Nanobody edits against the epsilon subunit of an F-type ATPase

The target is the F-type H+-transporting ATPase subunit epsilon from Peptostreptococcus.

Target sequence, numbered from its first residue: MFKLKVVTPHKTFYDEIAEMVIFKTIVGDRAILRGHVPIVTGIKEGKLKIKKDGKFMYAEIGNGFVTVDPNSETVIVTERAEWGAEE

Starting nanobody, numbered straight along the chain: QVQLVESGGGSVQAGGSLRLSCAASGKLRNVYAVGWFRQAPGKEREGVAALQVFLGKTYYADSVKGRFTVSLDNAKNTVYLQMNSLKPEDTALYYCAAHRTGGSGLLKPERYDYWGQGTQVTVSA

Predicted complex (target, then binder):
């Protein structure tokens, strides 16, 4: 598990542990889990999937970027975020 | 924006039961958690029970575990609090609240964005 924060210009959308987060990039979907190498990369608008307690939660987010630090702490900065229906 | 309206409060004798309802004007699928809080005269508002909407996980204050049950009816857009084995110390104004930000501390009132006006529960000895 790792710390995940999702922020928009107006508010924090998510600030809790996660088991996995999946987002879209220009080259496809990328997943972050504990132990992922440090990275800064762009996020394409679309579905965000957050795994916690063995289940996925779903959100719609805008364009943005993600940072992962050496401790796997992950921050997503995006234009918008709202909870949505599961797939 | 979500508007919340509580109902089902009233007076009962110790050992009795009540079921509180919280009807929401907006879709509860757009909030992260729904909680029940209470405030007795001269005391701080305290968390009683909460439900994480997407995962279905429930949380209870130690003082109500085994006696109270929180549940969600998505079709009716309504959250319920079933209160059994009521005690005089359960007497309070009960509030329904909703929270959009994902995070911990679901029994902490400062986490919640939308509040109902409350419904009175009075438990006589």
């Amino acid at each position: 598990m790792f710390k995940l924060k999702v922020v928009t210009p107006h508010k924090t959308f998510y600030d809790e542990i996660a088991e996995m987060v999946i987002f879209k990039t220009i080259v496809g979907d990328r997943a972050i889990l504990r132990g992922h190498v440090p990275i800064v990369t762009g996020i394409k608008e679309g579905k965000l999937k957050i795994k916690k307690d063995g289940k996925f939660m779903y959100a719609e987010i805008g364009n943005g970027f993600v940072t992962v630090d050496p401790n796997s702490e992950t921050v997503i900065v995006t234009e918008r975020a709202e909870w949505g229906a599961e797939e | 924006q979500v508007q919340l309206v509580e109902s089902g409060g009233g007076s009962v004798q110790a050992g009795g039961s009540l079921r509180l309802s919280c009807a929401a004007s907006g879709k509860l699928r757009n909030v992260y958690a729904v909680g029940w809080f209470r405030q007795a005269p001269g005391k701080e508002r305290e968390g009683v029970a909460a439900l994480q909407v997407f995962l279905g996980k429930t949380y209870y204050a130690d003082s109500v575990k085994g006696r109270f049950t929180v549940s969600l009816d998505n079709a009716k857009n309504t959250v319920y609090l079933q209160m059994n084995s009521l005690k005089p110390e359960d007497t309070a104004l009960y509030y329904c609240a909703a929270h959009r930000t994902g995070g911990s501390g679901l029994l902490k009132p400062e986490r919640y964005d939308y509040w109902g006006q409350g419904t009175q529960v009075t438990v006589s000895a």

Every structure and outcome described here was computed, not measured, and should be read as a plausible but untested prediction.

Trial 1. The edits were F54->I in CDR2 and G102->S in CDR3. Together they gave a large predicted loss, so the starting design remained the running best. F54 had packed against M57 and W83 of the target, while G102 had paired backbone to backbone with target F13 and D15. With both edits in place, the model could no longer position the binder reliably. Isoleucine lacks an aromatic ring and serine adds a side chain where there was none; either could be to blame, and this trial cannot separate them.

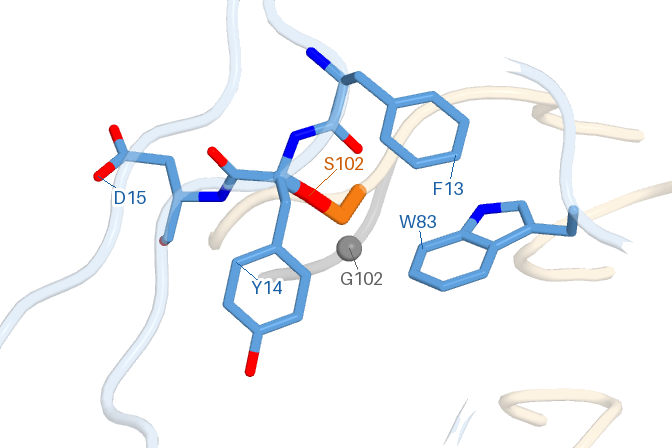
Close-up of G102->S, with the old side chain in gray, the new one in orange and target residues F13, Y14, D15 and W83 in blue. Each close-up shows one of several predicted models, with close polar atoms joined by dashes; some don't hold up in repeat predictions, and the text doesn't count them.

Trial 2. The edit was G102->N, made alone in CDR3. It is predicted to be highly damaging, and the starting design stayed in place. The glycine's backbone hydrogen bonds to target F13 and D15 were no longer dependable, because the binding pose itself became uncertain. Glycine has no side chain, so the likely problem is that asparagine puts bulk where the two backbones need to come close.

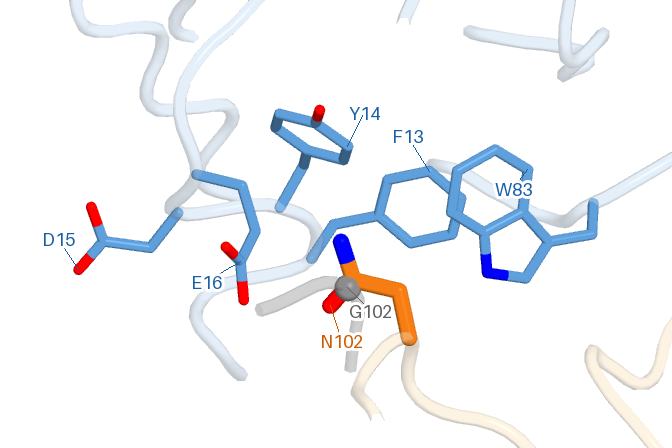
Close-up of G102->N beside target residues F13, Y14, D15, E16 and W83.

Trial 3. Three edits came together: Y32->S in CDR1, L55->W in CDR2 and G103->S in CDR3. The set is expected to reduce affinity greatly, and it was not carried forward. Y32 had packed on target M57 and W83, and L55 on K52, D53, K55 and M57; G103 had only a marginal contact with D15 and E16. None of these could be confirmed afterwards. Serine is too small to replace tyrosine's ring, which may have contributed, but the three effects remain entangled.

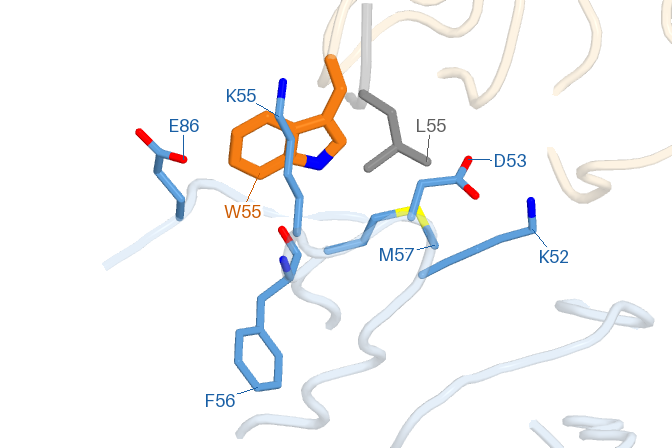
Close-up of L55->W, laid onto the earlier design's pose, near target residues K52, D53, K55, F56, M57 and E86.

Trial 4. The edits were L55->E in CDR2 and G102->S in CDR3. The result was a large predicted loss, leaving the running best unchanged. L55 had made greasy contact with target M57 and with K52, D53 and K55, and G102 had held its backbone bonds to F13 and D15. The model found no trustworthy arrangement for the pair. Glutamate could in principle attract the two lysines, but it is a poor partner for M57, and the serine at 102 may have done harm of its own.

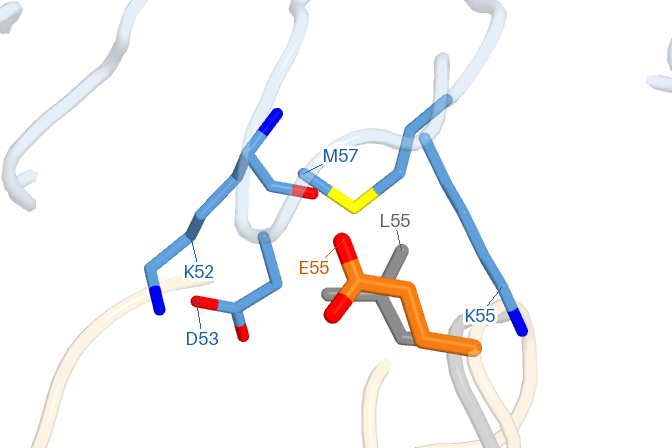
Close-up of L55->E, laid onto the earlier design's pose, near target residues K52, D53, K55 and M57.

Trial 5. The edits were Y32->L in CDR1 and G102->A in CDR3. This pair is predicted to be severely damaging, and the starting design was kept. Y32's packing on target M57 and W83 and G102's backbone bonds to F13 and D15 both became uncertain. Leucine is greasy but has no aromatic ring, and even alanine adds a methyl group to the glycine position. Which change mattered more is unknown.

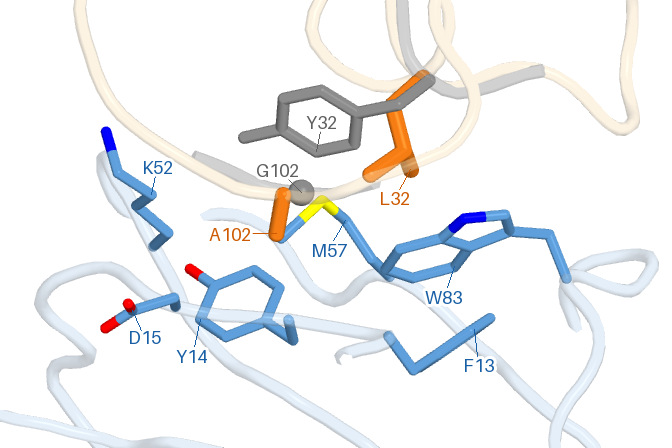
Close-up of G102->A and Y32->L, laid onto the earlier design's pose, with target residues F13, Y14, D15, K52, M57 and W83.

Trial 6. The edit was V31->F in CDR1. It is predicted to be tolerated, with no real change, so the running best stayed as it was. V31 had no lasting contact with the target, and F31 made only a marginal one with W83. Elsewhere, the binder's unedited K57 formed a salt bridge with target D53. A side chain at the rim of the interface probably has little to gain or lose.

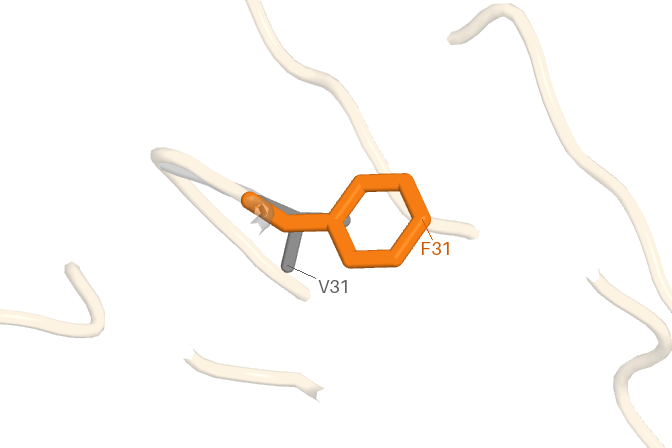
Close-up of V31->F, with no target residue close enough to be drawn.

Trial 7. The edits were T101->S and S104->T, both in CDR3. They brought a large predicted loss and were not kept. The side chain of T101 had hydrogen-bonded to the backbone of target T12 while packing on T12 and F13; S104 had used its own backbone to bond with E16. Neither contact survived with confidence. Serine keeps threonine's hydroxyl but loses its methyl, so reduced packing at 101 is one possible cause, though S104->T may share it.

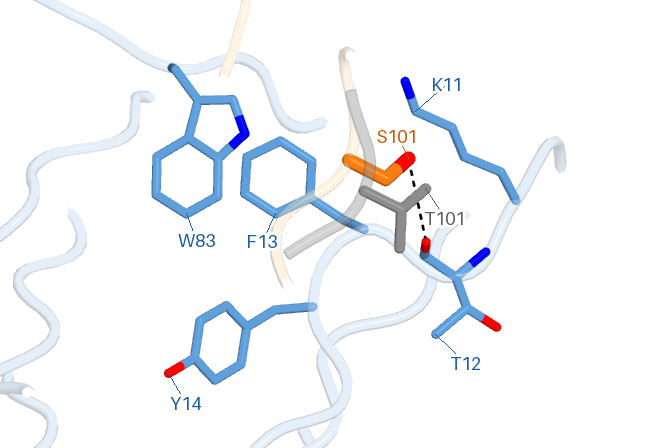
Close-up of T101->S beside target residues K11, T12, F13, Y14 and W83.

Trial 8. The edit was S104->D in CDR3. A plain predicted loss followed, and the running best was unchanged. S104 had made a backbone hydrogen bond to target E16. D104 instead sat near E16 with the same negative charge, and the bond was no longer seen. Repulsion between the two acids is the likely reason.

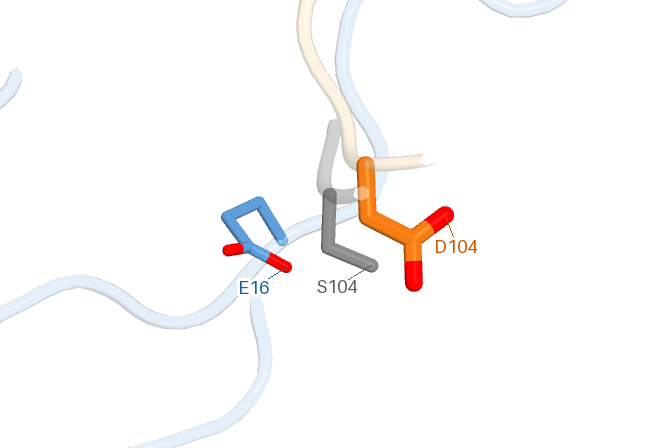
Close-up of S104->D beside target residue E16.

Trial 9. The edit was G102->R in CDR3. It is expected to reduce affinity greatly, so the starting design held its place. Once again the backbone pairing with target F13 and D15 could not be relied on. Arginine might have been drawn to the acids D15 and E16, but any such attraction apparently did not make up for its bulk.

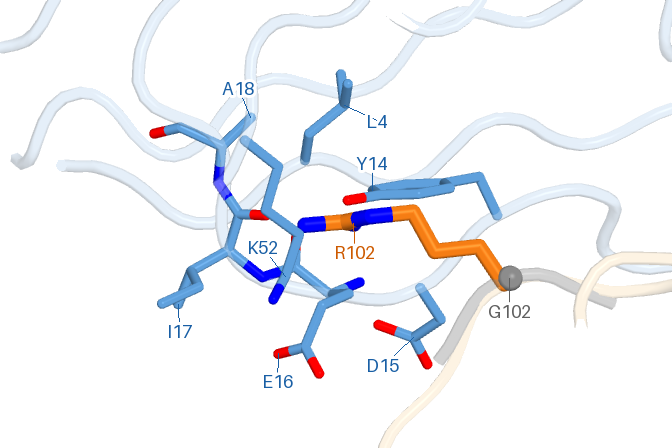
Close-up of G102->R, laid onto the earlier design's pose, with target residues L4, Y14, D15, E16, I17, A18 and K52.

Trial 10. The edit was L55->D in CDR2, this time with nothing else altered. It is predicted to be strongly damaging and was not carried forward. L55 had packed on target K52, D53, K55 and M57, and the model could not settle the aspartate version into a dependable pose. A short, charged side chain probably cannot replace leucine's greasy contact, even with lysines nearby.

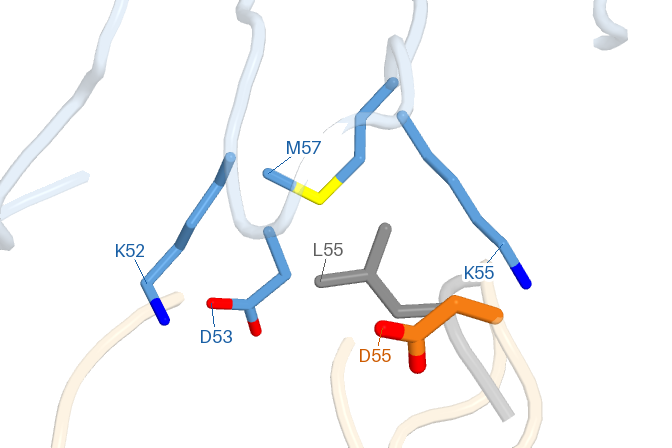
Close-up of L55->D, laid onto the earlier design's pose, near target residues K52, D53, K55 and M57.

Trial 11. The edits were N30->F in CDR1, L55->W in CDR2 and R100->V in CDR3. The combination gave a large predicted loss, and the running best did not change. N30 had only grazed target W83. L55 had its packing on K52, D53, K55 and M57, and R100 made a backbone bond to W83 while its positive charge lay close to K11. None of this remained certain. Tryptophan may be too bulky for the place leucine fills, but the trial does not isolate it.

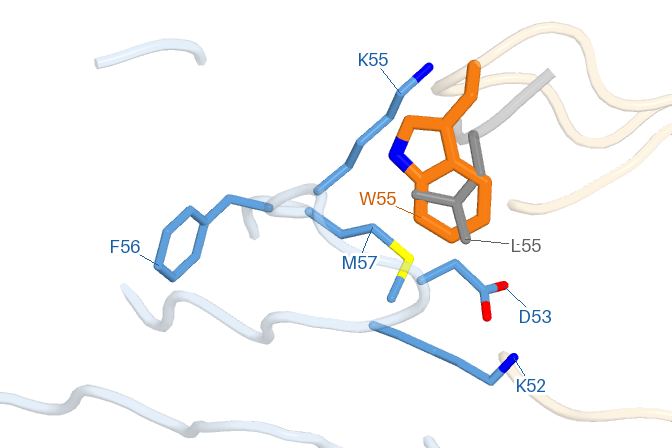
Close-up of L55->W near target residues K52, D53, K55, F56 and M57.

Trial 12. The edit was F54->Q in CDR2. It gave a predicted gain, and the edited design became the running best. F54 had packed on target M57 and W83. Q54 kept M57, gave up W83, and used its side chain to hydrogen-bond to the backbone of Y58. Nearby, K57 formed a salt bridge with target D53, while L55 lost its contact with D53. The new polar bond may more than repay the lost aromatic contact.

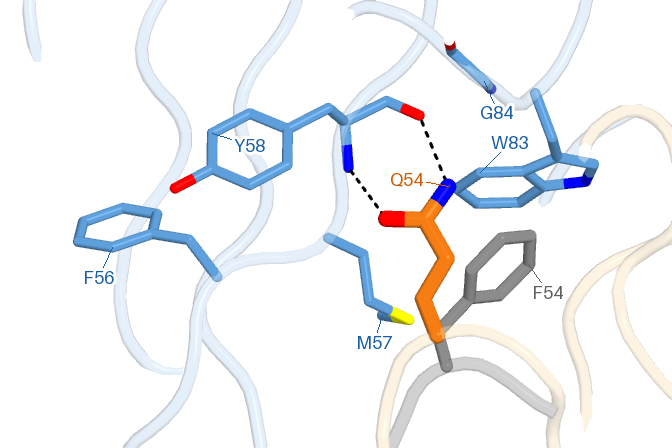
Close-up of F54->Q beside target residues F56, M57, Y58, W83 and G84.

Trial 13. The edits were V31->F in CDR1, Q52->I in CDR2 and R100->E in CDR3. Together they are predicted to be advantageous, and all three were carried forward. R100 had placed a positive charge close to target K11; E100 formed a salt bridge with that lysine and kept the backbone bond to W83. F31 and I52 made only slight contacts, and L55 gained a backbone bond to K55. The charge reversal is the clearest candidate for the gain, but it was not tested alone.

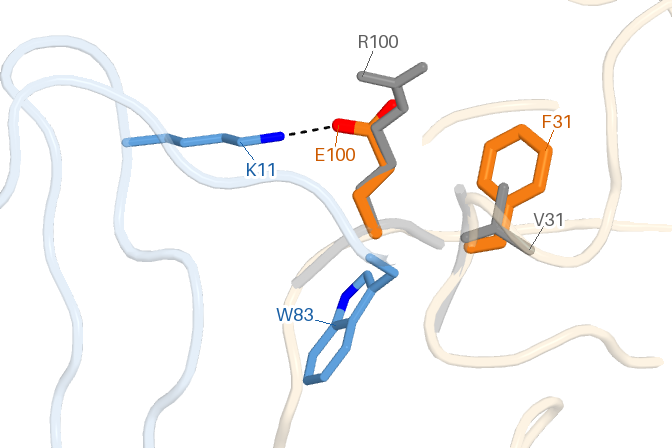
Close-up of R100->E and V31->F, with target residues K11 and W83.

Trial 14. The edits were N30->T in CDR1, L55->F in CDR2 and G102->L in CDR3. They produced a large predicted loss, so the design from trial 13 stayed as the running best. The packing of L55 on target K52, K55 and M57, its backbone bond to K55, and G102's pairing with F13 and D15 all became unreliable; N30 had contributed little. Leucine's bulk at 102 fits the pattern of the other replacements there, though the other two edits cannot be cleared.

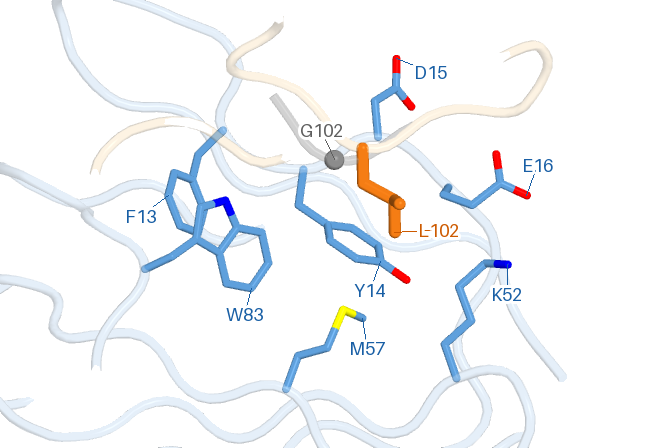
Close-up of G102->L with target residues F13, Y14, D15, E16, K52, M57 and W83.

Trial 15. The edits were Y32->F in CDR1 and L55->I in CDR2. The pair is expected to reduce affinity, by a plain rather than a large margin, and was set aside. F32 still packed on target M57 and W83. I55 kept its backbone bond to K55 and its packing on K55 and M57, but no longer packed on K52, which I52 now touched. K57 also packed on D53. With so much preserved, the contacts do not clearly explain the loss.

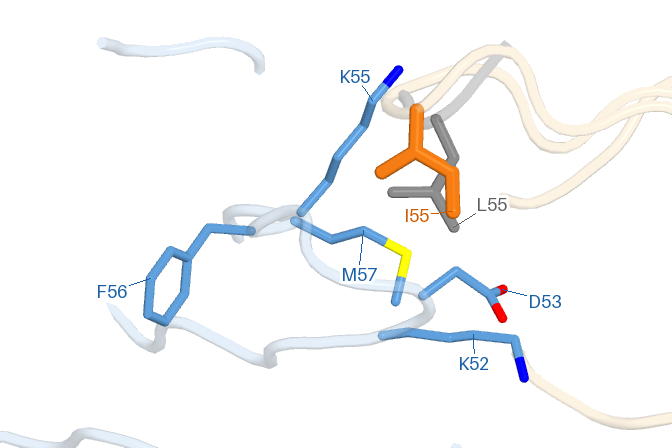
Close-up of L55->I near target residues K52, D53, K55, F56 and M57.

Trial 16. The edit was G102->M in CDR3. It is predicted to be highly damaging, and the running best was retained. The backbone bonds to target F13 and D15 were again lost to an uncertain pose. Methionine is flexible and uncharged, so bulk seems a likelier culprit than charge.

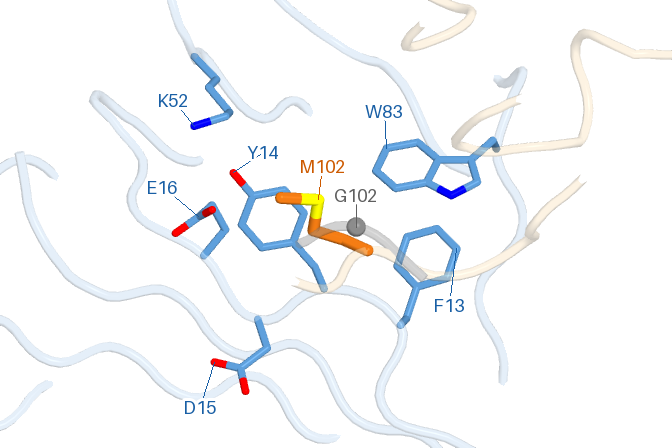
Close-up of G102->M with target residues F13, Y14, D15, E16, K52 and W83.

Trial 17. The edits were K57->T in CDR2 and H99->V in CDR3. They gave a predicted gain and were both carried forward into a new running best. K57 had held a salt bridge with target D53, which T57 replaced with a hydrogen bond to the same residue. Position 99 had no lasting target contact before or after. Swapping a salt bridge for a hydrogen bond is not an obvious improvement, so the contacts leave this gain unexplained.

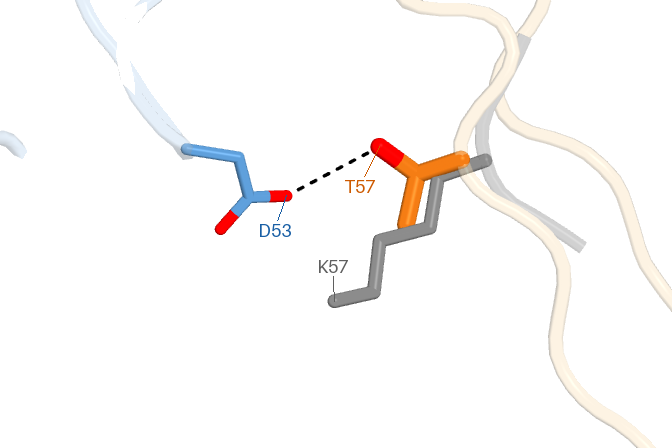
Close-up of K57->T beside target residue D53.

Trial 18. The edit was F31->L in CDR1. It is predicted to be neutral, and the design from trial 17 remained the running best. Both side chains touched target W83 only lightly. N30 gained a side-chain hydrogen bond to the backbone of W83, with no visible benefit overall. Aromaticity seems to matter little at this position.

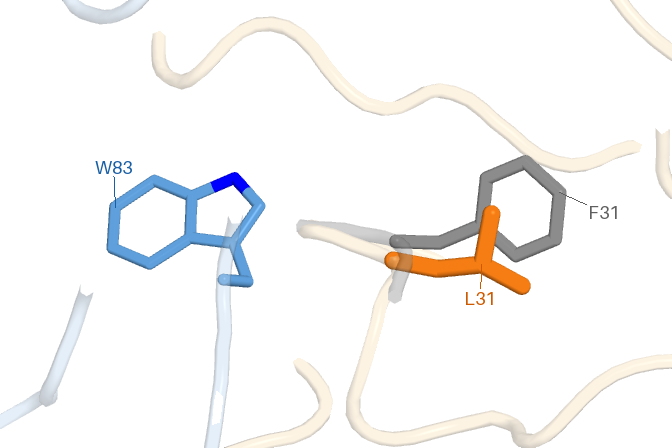
Close-up of F31->L beside target residue W83.

The overall best is therefore the design from trial 17, which carries V31->F, Q52->I, F54->Q, K57->T, H99->V and R100->E. It shows a large predicted gain over the start.

Final nanobody: QVQLVESGGGSVQAGGSLRLSCAASGKLRNFYAVGWFRQAPGKEREGVAALIVQLGTTYYADSVKGRFTVSLDNAKNTVYLQMNSLKPEDTALYYCAAVETGGSGLLKPERYDYWGQGTQVTVSA

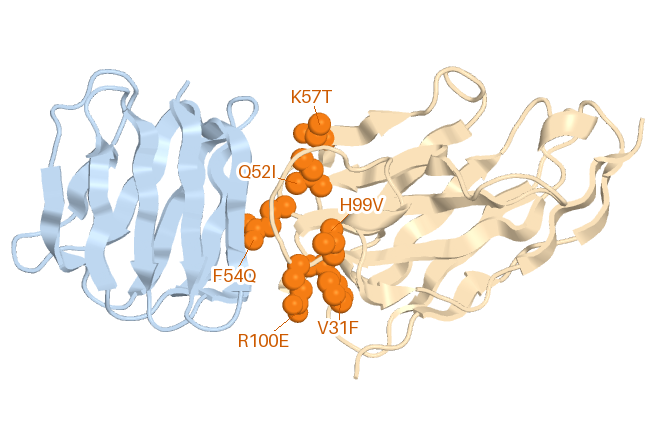
The whole final complex, with the target in pale blue, the binder in pale orange and the side chains that differ from the start as orange spheres.

What this target wants from a binder

The predictions favor a CDR3 that lies along target residues T12 to E16 through backbone bonds. G102 should stay glycine: N, R and M each failed alone, and S, A and L failed in company. T101 is best kept for its bond to T12, although serine was tried only alongside another edit. At 104, avoid an acid facing E16. At 100, an acid suits K11, a lesson that rests on a combined trial.

In CDR2, position 55 favors leucine over the target's K52, K55 and M57. Aspartate failed alone; glutamate, tryptophan, phenylalanine and isoleucine did worse only in combinations. Position 54 favors glutamine, which can pack on M57 and bond to the backbone of Y58. Position 57 should offer D53 a polar partner, and threonine or lysine can both do so.

In CDR1, Y32 is worth keeping for its contact with M57 and W83, though no edit there was tested alone. Position 31 is forgiving: the swaps tested alone, valine to phenylalanine and phenylalanine to leucine, made little difference.